The target is the bacterial HTH-type transcriptional regulator immR.

Target sequence: MKYKVKIQELRKEKGLSQQELADKLNISQMMISKYENKSIDPSLERLVEIASILDVSLDELVEFNKIHDKYSKEIKNKW

Starting antibody Fv, numbered sequentially along each chain: VH: QVQLQQPGAELVKPGASVKLSCKASGYFSKFELIHWVKQRPGHGLEWIGEINPSNGKTNYNEKIQKKATLTADKSSSTAFMQLSSLTSEDSAVYYCARDKRGTGFAVWGAGTTVTVSS VL: DILLTQSPAILSVSPGERVSFSCRASQSVSAQLHWYQQRTNGSPRLLIKYTKRLASGIPSRFSGSGSGTDFTLSINSVESEDIANYYCQQQKKLPWTFGSGTKLEIK

The predicted pose of the binder on its target:
Amino acid sequence: MKYKVKIQELRKEKGLSQQELADKLNISQMMISKYENKSIDPSLERLVEIASILDVSLDELVEFNKIHDKYSKEIKNKW
Amino acid sequence: QVQLQQPGAELVKPGASVKLSCKASGYFSKFELIHWVKQRPGHGLEWIGEINPSNGKTNYNEKIQKKATLTADKSSSTAFMQLSSLTSEDSAVYYCARDKRGTGFAVWGAGTTVTVSS
Amino acid sequence: DILLTQSPAILSVSPGERVSFSCRASQSVSAQLHWYQQRTNGSPRLLIKYTKRLASGIPSRFSGSGSGTDFTLSINSVESEDIANYYCQQQKKLPWTFGSGTKLEIK
């Protein structure tokens, strides 16, 4: 995968089980498991919901600085 | 930033009821809960209950006698707590606060001081 | 109900000193423990969420640590505006509960 969504790391830091996070989001535990093992990518709307419930910025949730640095290097190297 | 407005004081007689309001300055998001917290003079903070203003679902602290009924009006962005059968033990400051389902109570009202006297 | 025991009831320190507030839970709350400050005649103010994350607008002199049943709030250099009561709160298991509080006094 070219990017990372830090759902598991942030959930565990806040002491939440998969079931607890699922309940707060009003979705199934299986869906949380699929997001964490990367078999399904969250939609943009779901990412915003997850960021809200985990009480983090989208930047922190998706490791924006890492992705931004990578794309900046790729743009420079096209010359 | 959403603020919570509460009236400052209510003077009520024993045995009566009072309905306290908590008005938000903006719309509630779909994950927000409004909590109510009691603080008697010389005592700490006691959680009374919570309401989901989107659907009216409530949870109450069953360990403290059921004195409270929580409601919300989405059109006015206002949550309410009705306290019934008041006694002197109900004289306290009552806060409302908002929370995104376990992220901590980030916004508090200024509190309503309820005084129950004959 | 999860009982939160805060000790001591009163802390008295000089300006600039480091101070620590203790909160012990009767059963594990994992990391779902928050800290609040309440100044005289004021509403509670969220300081620390999820054990160690600083709430918005809170000075970096505040920090939190712990897990499970034992939690600590620290101020690394106490200032006069820190005179207040401090409460821990758990949001692991209903009903949500607060600790009894610790009053901070400045000599």

All structures and binding outcomes here are computed predictions, not measurements.

The VH K30L/VL Y50N variant was predicted to bind far less avidly than the starting design. VH K30 had formed a salt bridge with target E49, which leucine cannot make, and VL Y50 had rested against target K14, where asparagine offers less surface. No reliable complex emerged, and either substitution could have been responsible.

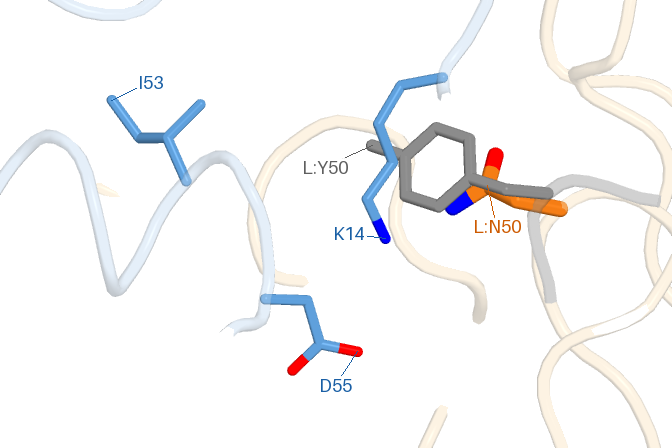
VL Y50N near target K14, I53 and D55, with the old side chain gray, the new one orange and target residues blue. Throughout, dashed lines are the polar contacts of just the one model drawn; a bond that most other predictions lack is treated as absent in the text.

Predicted affinity after VH R101F/A106S stood far below that of the working design, still the starting sequence. VH F101 kept its main-chain hydrogen bond to target K24 but lost arginine's bond to the K24 backbone and its contact with I53. Elsewhere, VH F31 left target L25 and VL Q32 lost its bond to E20. VH 106 made no lasting contact either way, making R101F the likelier cause.

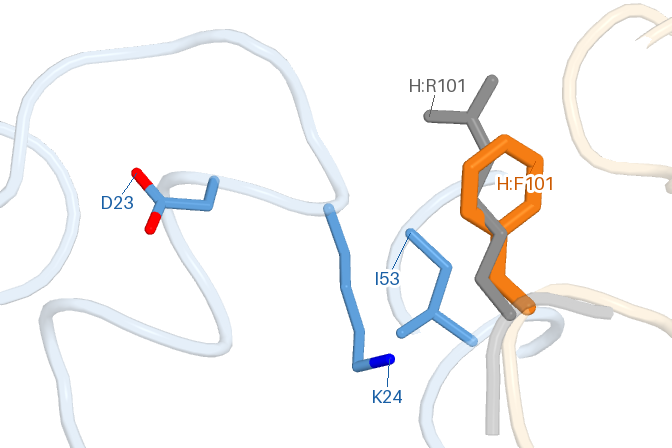
VH R101F beside target D23, K24 and I53.

With VH R101F/T103S and VL K92R, the modeled binder greatly underperformed the working design. Serine lacks the methyl group of VH T103, which had lain against target D55, while arginine preserved the charge VL K92 had paired with target E20. The placement was uncertain, but the recurrence of R101F added to suspicion of it.

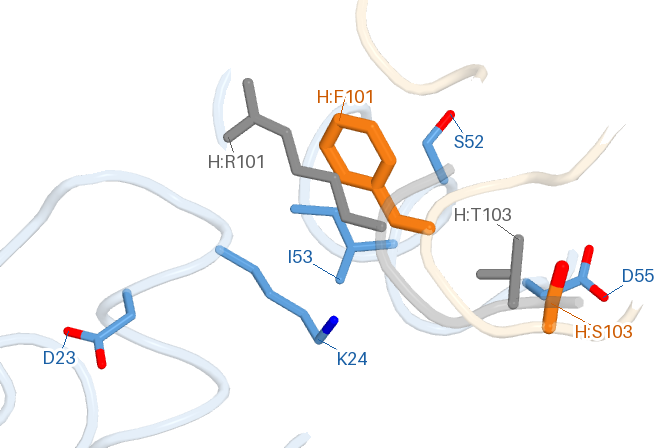
VH R101F/T103S among target K24, S52, I53 and D55.

The binder carrying VH R101E and VL K49Y/Y50E was predicted to be much looser than the working design, and had no dependable docked structure. Glutamate cannot donate arginine's hydrogen bond to the target K24 backbone, and tyrosine cannot replace the salt bridge from framework residue VL K49 to target D55. Adding negative charge near this partly acidic surface may also have hurt.

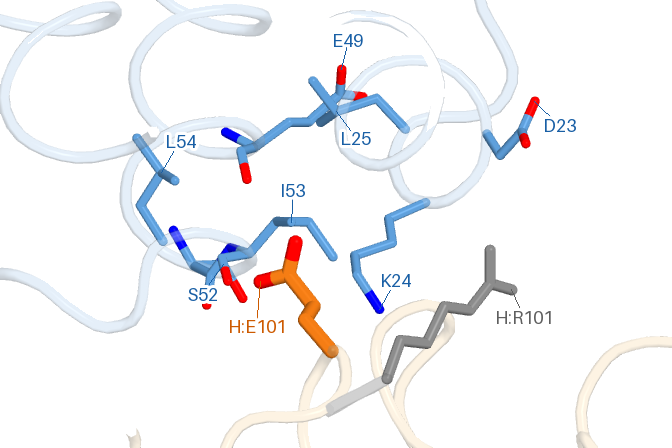
VH R101E, laid onto the earlier design's pose, near target K24, E49 and I53.

Modeling VH K100L/VL R53W suggested that it impaired binding. VH L100 gave up lysine's salt bridge with target D55. VL W53 still lay against target K14 but lost arginine's bridges to E13 and E60. New contacts, including VH K30 with target E45, apparently did not compensate.

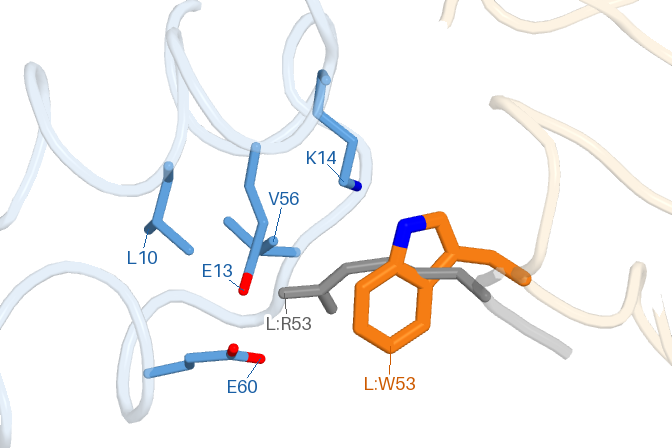
VL R53W with target E13, K14 and E60.

The VH K100R/VL Y50F variant was expected to bind more avidly than the working design, and replaced it. VH R100 kept the salt bridge with target D55 and added hydrogen bonds to the side chain and backbone of S52. Arginine's broad guanidinium group can serve several partners at once, a plausible source of the gain. VL F50 met target K14 much as tyrosine had.

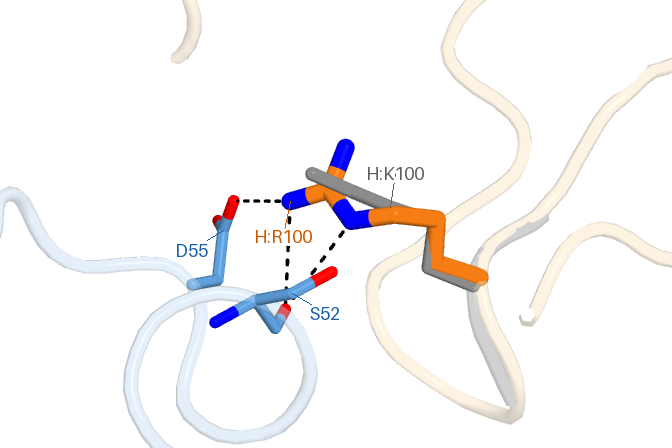
VH K100R next to target S52 and D55.

After VH T103N and VL R53K/K92D, computed affinity fell far below that of the new working design. Aspartate at VL 92 put a negative charge where lysine had paired with target E20, probably causing repulsion. Lysine at VL 53 might also span target E13 and E60 less well, and VH N103 altered a neighbor of target D55. No trustworthy structure was available to test these ideas.

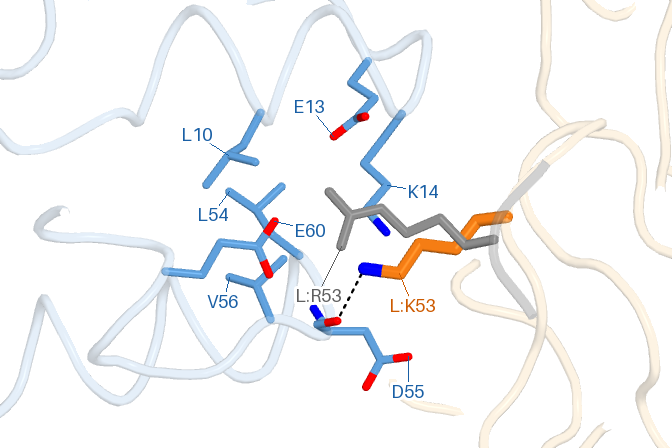
VL R53K near target E13, K14 and E60.

In the model, VH R100K with VL F50Y/T51A performed much worse than the working design. This amounted to the starting sequence plus VL T51A, at a position without steady target contact. VH K100 only grazed target S52 and lacked the D55 bridge, while VL Y50 stayed against target K14. Lysine had made that bridge originally, so an indirect effect of T51A was possible.

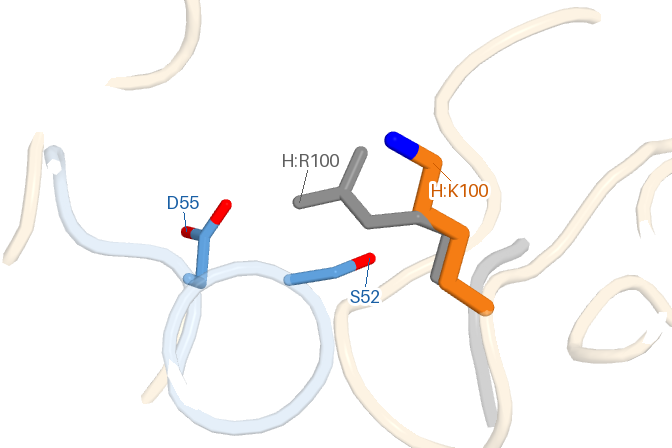
VH R100K beside target S52 and D55.

With VL F50V/K52R, predicted binding was much weaker than for the working design, and the binder's position was unresolved. Short, branched valine probably could not cover target K14 as the ring had. Arginine kept the charge of VL K52, which had touched target E13, but its extra bulk could not be ruled out as a cause.

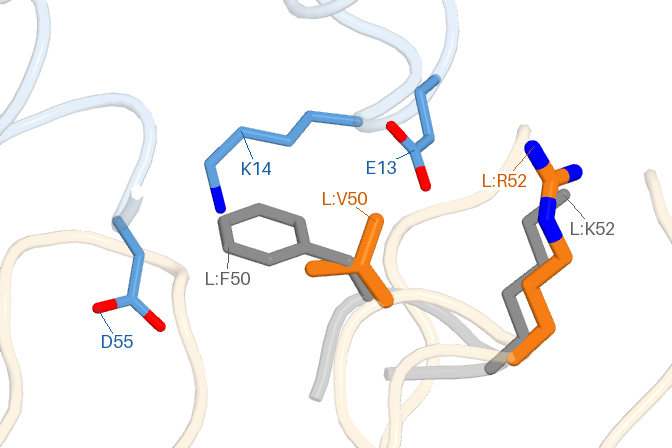
VL F50V/K52R near target E13, K14 and D55.

The combination of VH F31Y and VL K49H/R53K appeared in modeling to impair binding severely, yielding no credible complex. VH F31 had nestled among target L25, E49, S52 and I53, where tyrosine would add a polar hydroxyl. Histidine, mostly neutral, was a poor substitute for VL K49 opposite target D55, and R53K again shortened the partner of target E13 and E60.

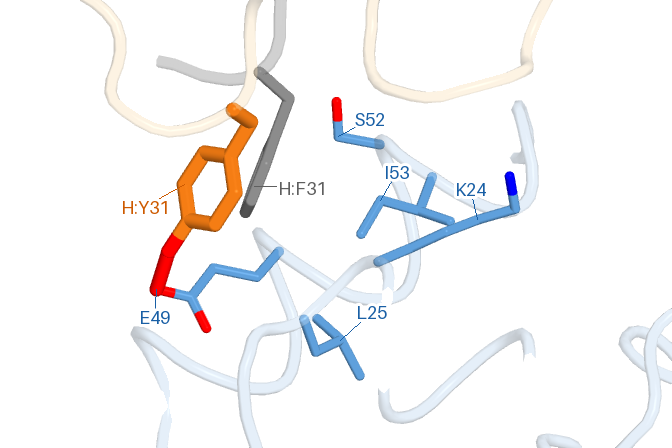
VH F31Y among target L25, E49, S52 and I53.

The VH F31Y/VL F50Y variant was predicted to bind less avidly than the working design. VH Y31 gained a hydrogen bond to target E49 but lost close contact with L25 and S52, whereas VL Y50 still met target K14. The new bond seemingly did not repay the poorer fit against this hydrophobic patch.

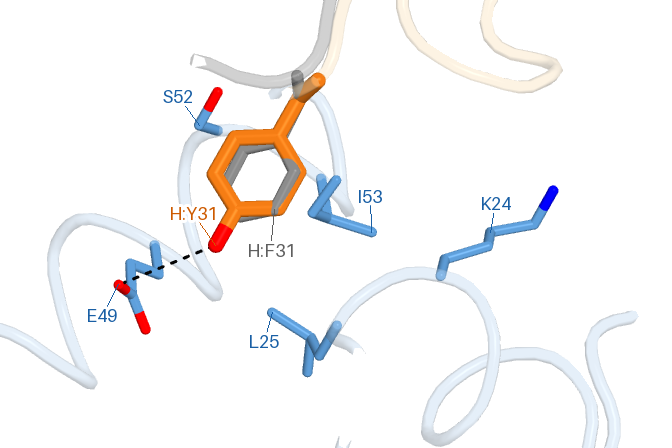
VH F31Y with target L25, E49 and I53.

Expected affinity after VL Q32G/F50M lay far below that of the working design. Glycine removed the amide through which VL Q32 had hydrogen-bonded to target E20 and the G15 backbone, and methionine replaced the flat ring against target K14 with a flexible chain. The binding arrangement remained undetermined.

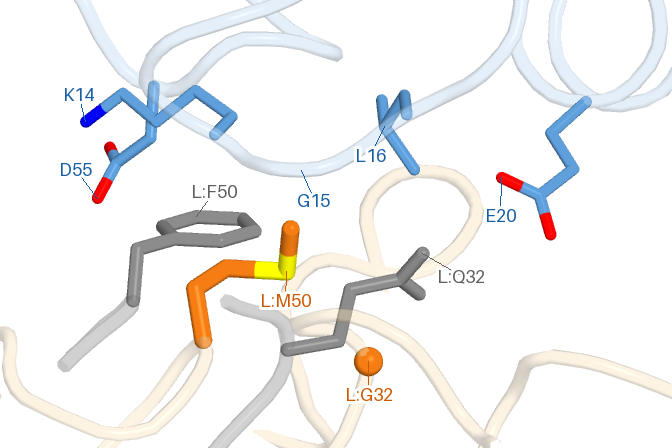
VL Q32G/F50M near target K14, G15 and E20.

Given VH R100K/R101F/T103S, the binder was predicted to underperform the working design by a wide margin. VH K100 merely brushed target S52, I53 and D55. VH F101 leaned on target K24 but again lost I53 and the bond to the K24 backbone. VH S103 still touched target D55, pointing toward the lost arginines as the main cost.

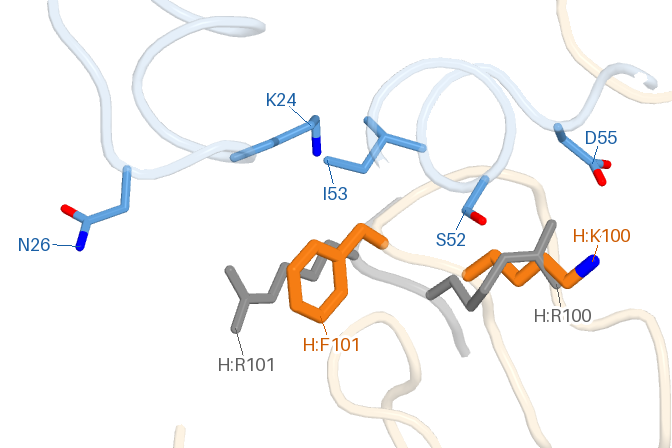
VH R100K/R101F with target K24, S52, I53 and D55.

The binder with VH R100I/R101Y and VL R53S was expected to be far looser than the working design. VH I100 scarcely reached target S52 and lost D55, VH Y101 behaved as phenylalanine had, and VL S53 lost the bridges to target E13 and E60. None of the replacements offered arginine's combination of reach, charge and hydrogen-bond donors.

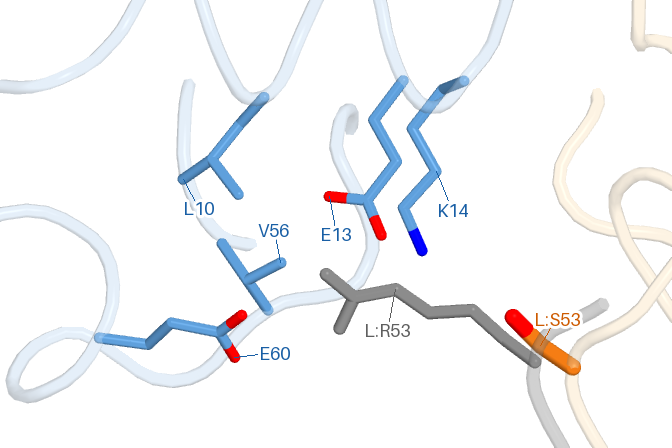
VL R53S near target E13, K14 and E60.

Modeled together, VL S30T/A31M/F50Y appeared to enhance binding, and this became the working design. VL T30 kept serine's hydrogen bond and close fit to target G15. VL M31 stretched across target E13, K14 and G15, where alanine had touched only K14. VL Y50 stayed on target K14, although VL R53 stopped resting against it. Methionine's wider coverage was the likeliest benefit, though it was never tested alone.

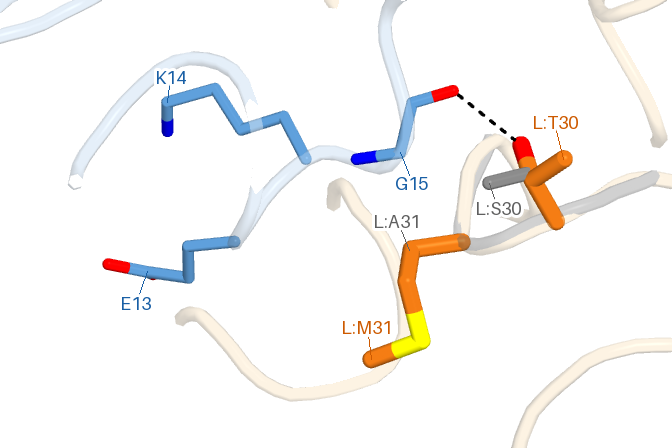
VL S30T/A31M beside target E13, K14 and G15.

The VH G102L/VL Y50F variant was predicted to bind much less avidly than this working design, with no convincing placement. VH G102 had only skimmed target K24. Because VL F50 had been accommodated against target K14 earlier, leucine was the stronger suspect: it may have crowded the interface or denied CDR-H3 a conformation that glycine allows.

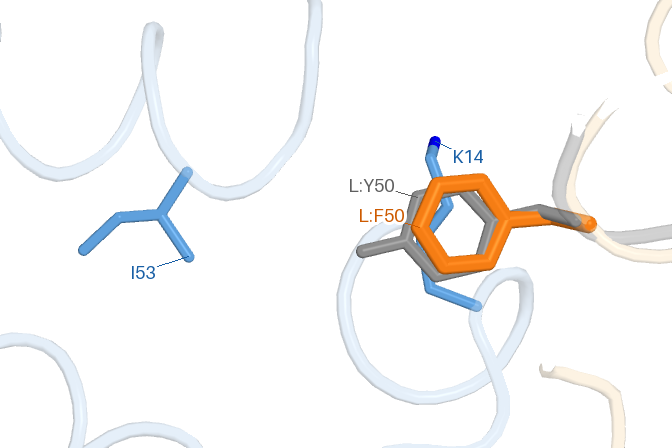
VL Y50F near target K14 and I53.

Computed affinity after VH F31L and VL K49Y/R53Y was far lower than that of the working design. Leucine offered less surface to target L25 and I53, and the tyrosines removed the positive charges paired with target D55, E13 and E60. Without a reliable structure, these costs could not be separated.

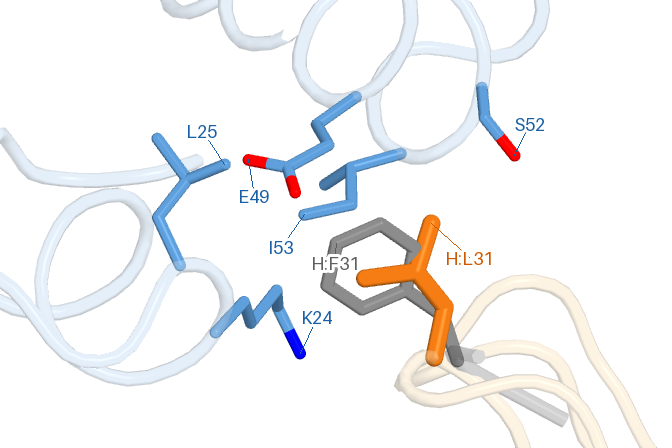
VH F31L among target L25, E49 and I53.

With VL Q32S/R53G, the modeled binder fell far short of the working design and found no well-defined position. Serine was probably too short to match VL Q32, which had reached target G15, L16 and E20, and glycine left no side chain to pair with target E13 and E60.

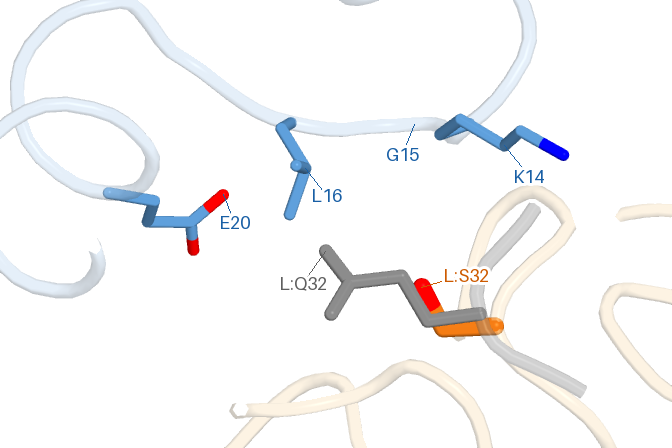
VL Q32S near target G15, L16 and E20.

The best design overall carried VH K100R and VL S30T/A31M, with VL 50 back at tyrosine. Its interface was modeled with confidence, and it was predicted to bind more tightly than the starting design.

Final sequence: VH: QVQLQQPGAELVKPGASVKLSCKASGYFSKFELIHWVKQRPGHGLEWIGEINPSNGKTNYNEKIQKKATLTADKSSSTAFMQLSSLTSEDSAVYYCARDRRGTGFAVWGAGTTVTVSS VL: DILLTQSPAILSVSPGERVSFSCRASQSVTMQLHWYQQRTNGSPRLLIKYTKRLASGIPSRFSGSGSGTDFTLSINSVESEDIANYYCQQQKKLPWTFGSGTKLEIK

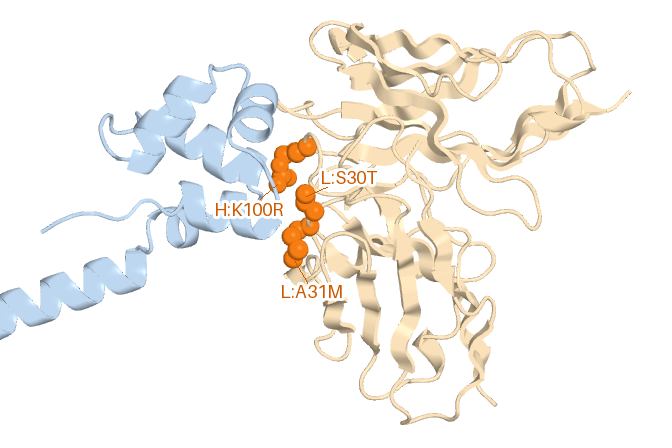
The final complex, with the target pale blue, the binder pale orange and side chains differing from the start as orange spheres.

The predictions favor a binder that meets this target's acidic residues with positive charge: VH K30 at target E49, VH R100 and VL K49 at D55, VL R53 at E13 and E60, and VL K92 at E20. Arginine suits VH 100, where it also bonds to target S52, and VH 101, where it reaches the target K24 backbone and I53. VL Q32 supplies a long amide for target G15 and E20.

They also favor phenylalanine at VH 31 against target L25 and I53, an aromatic ring at VL 50 against target K14, and a small hydroxyl residue at VL 30 with methionine at VL 31 along target E13 to G15. They argue against neutralizing or reversing the positive charges, trading the arginines for aromatics, shortening VL Q32 or enlarging VH G102. Since every variant combined substitutions, each of these preferences remains an inference.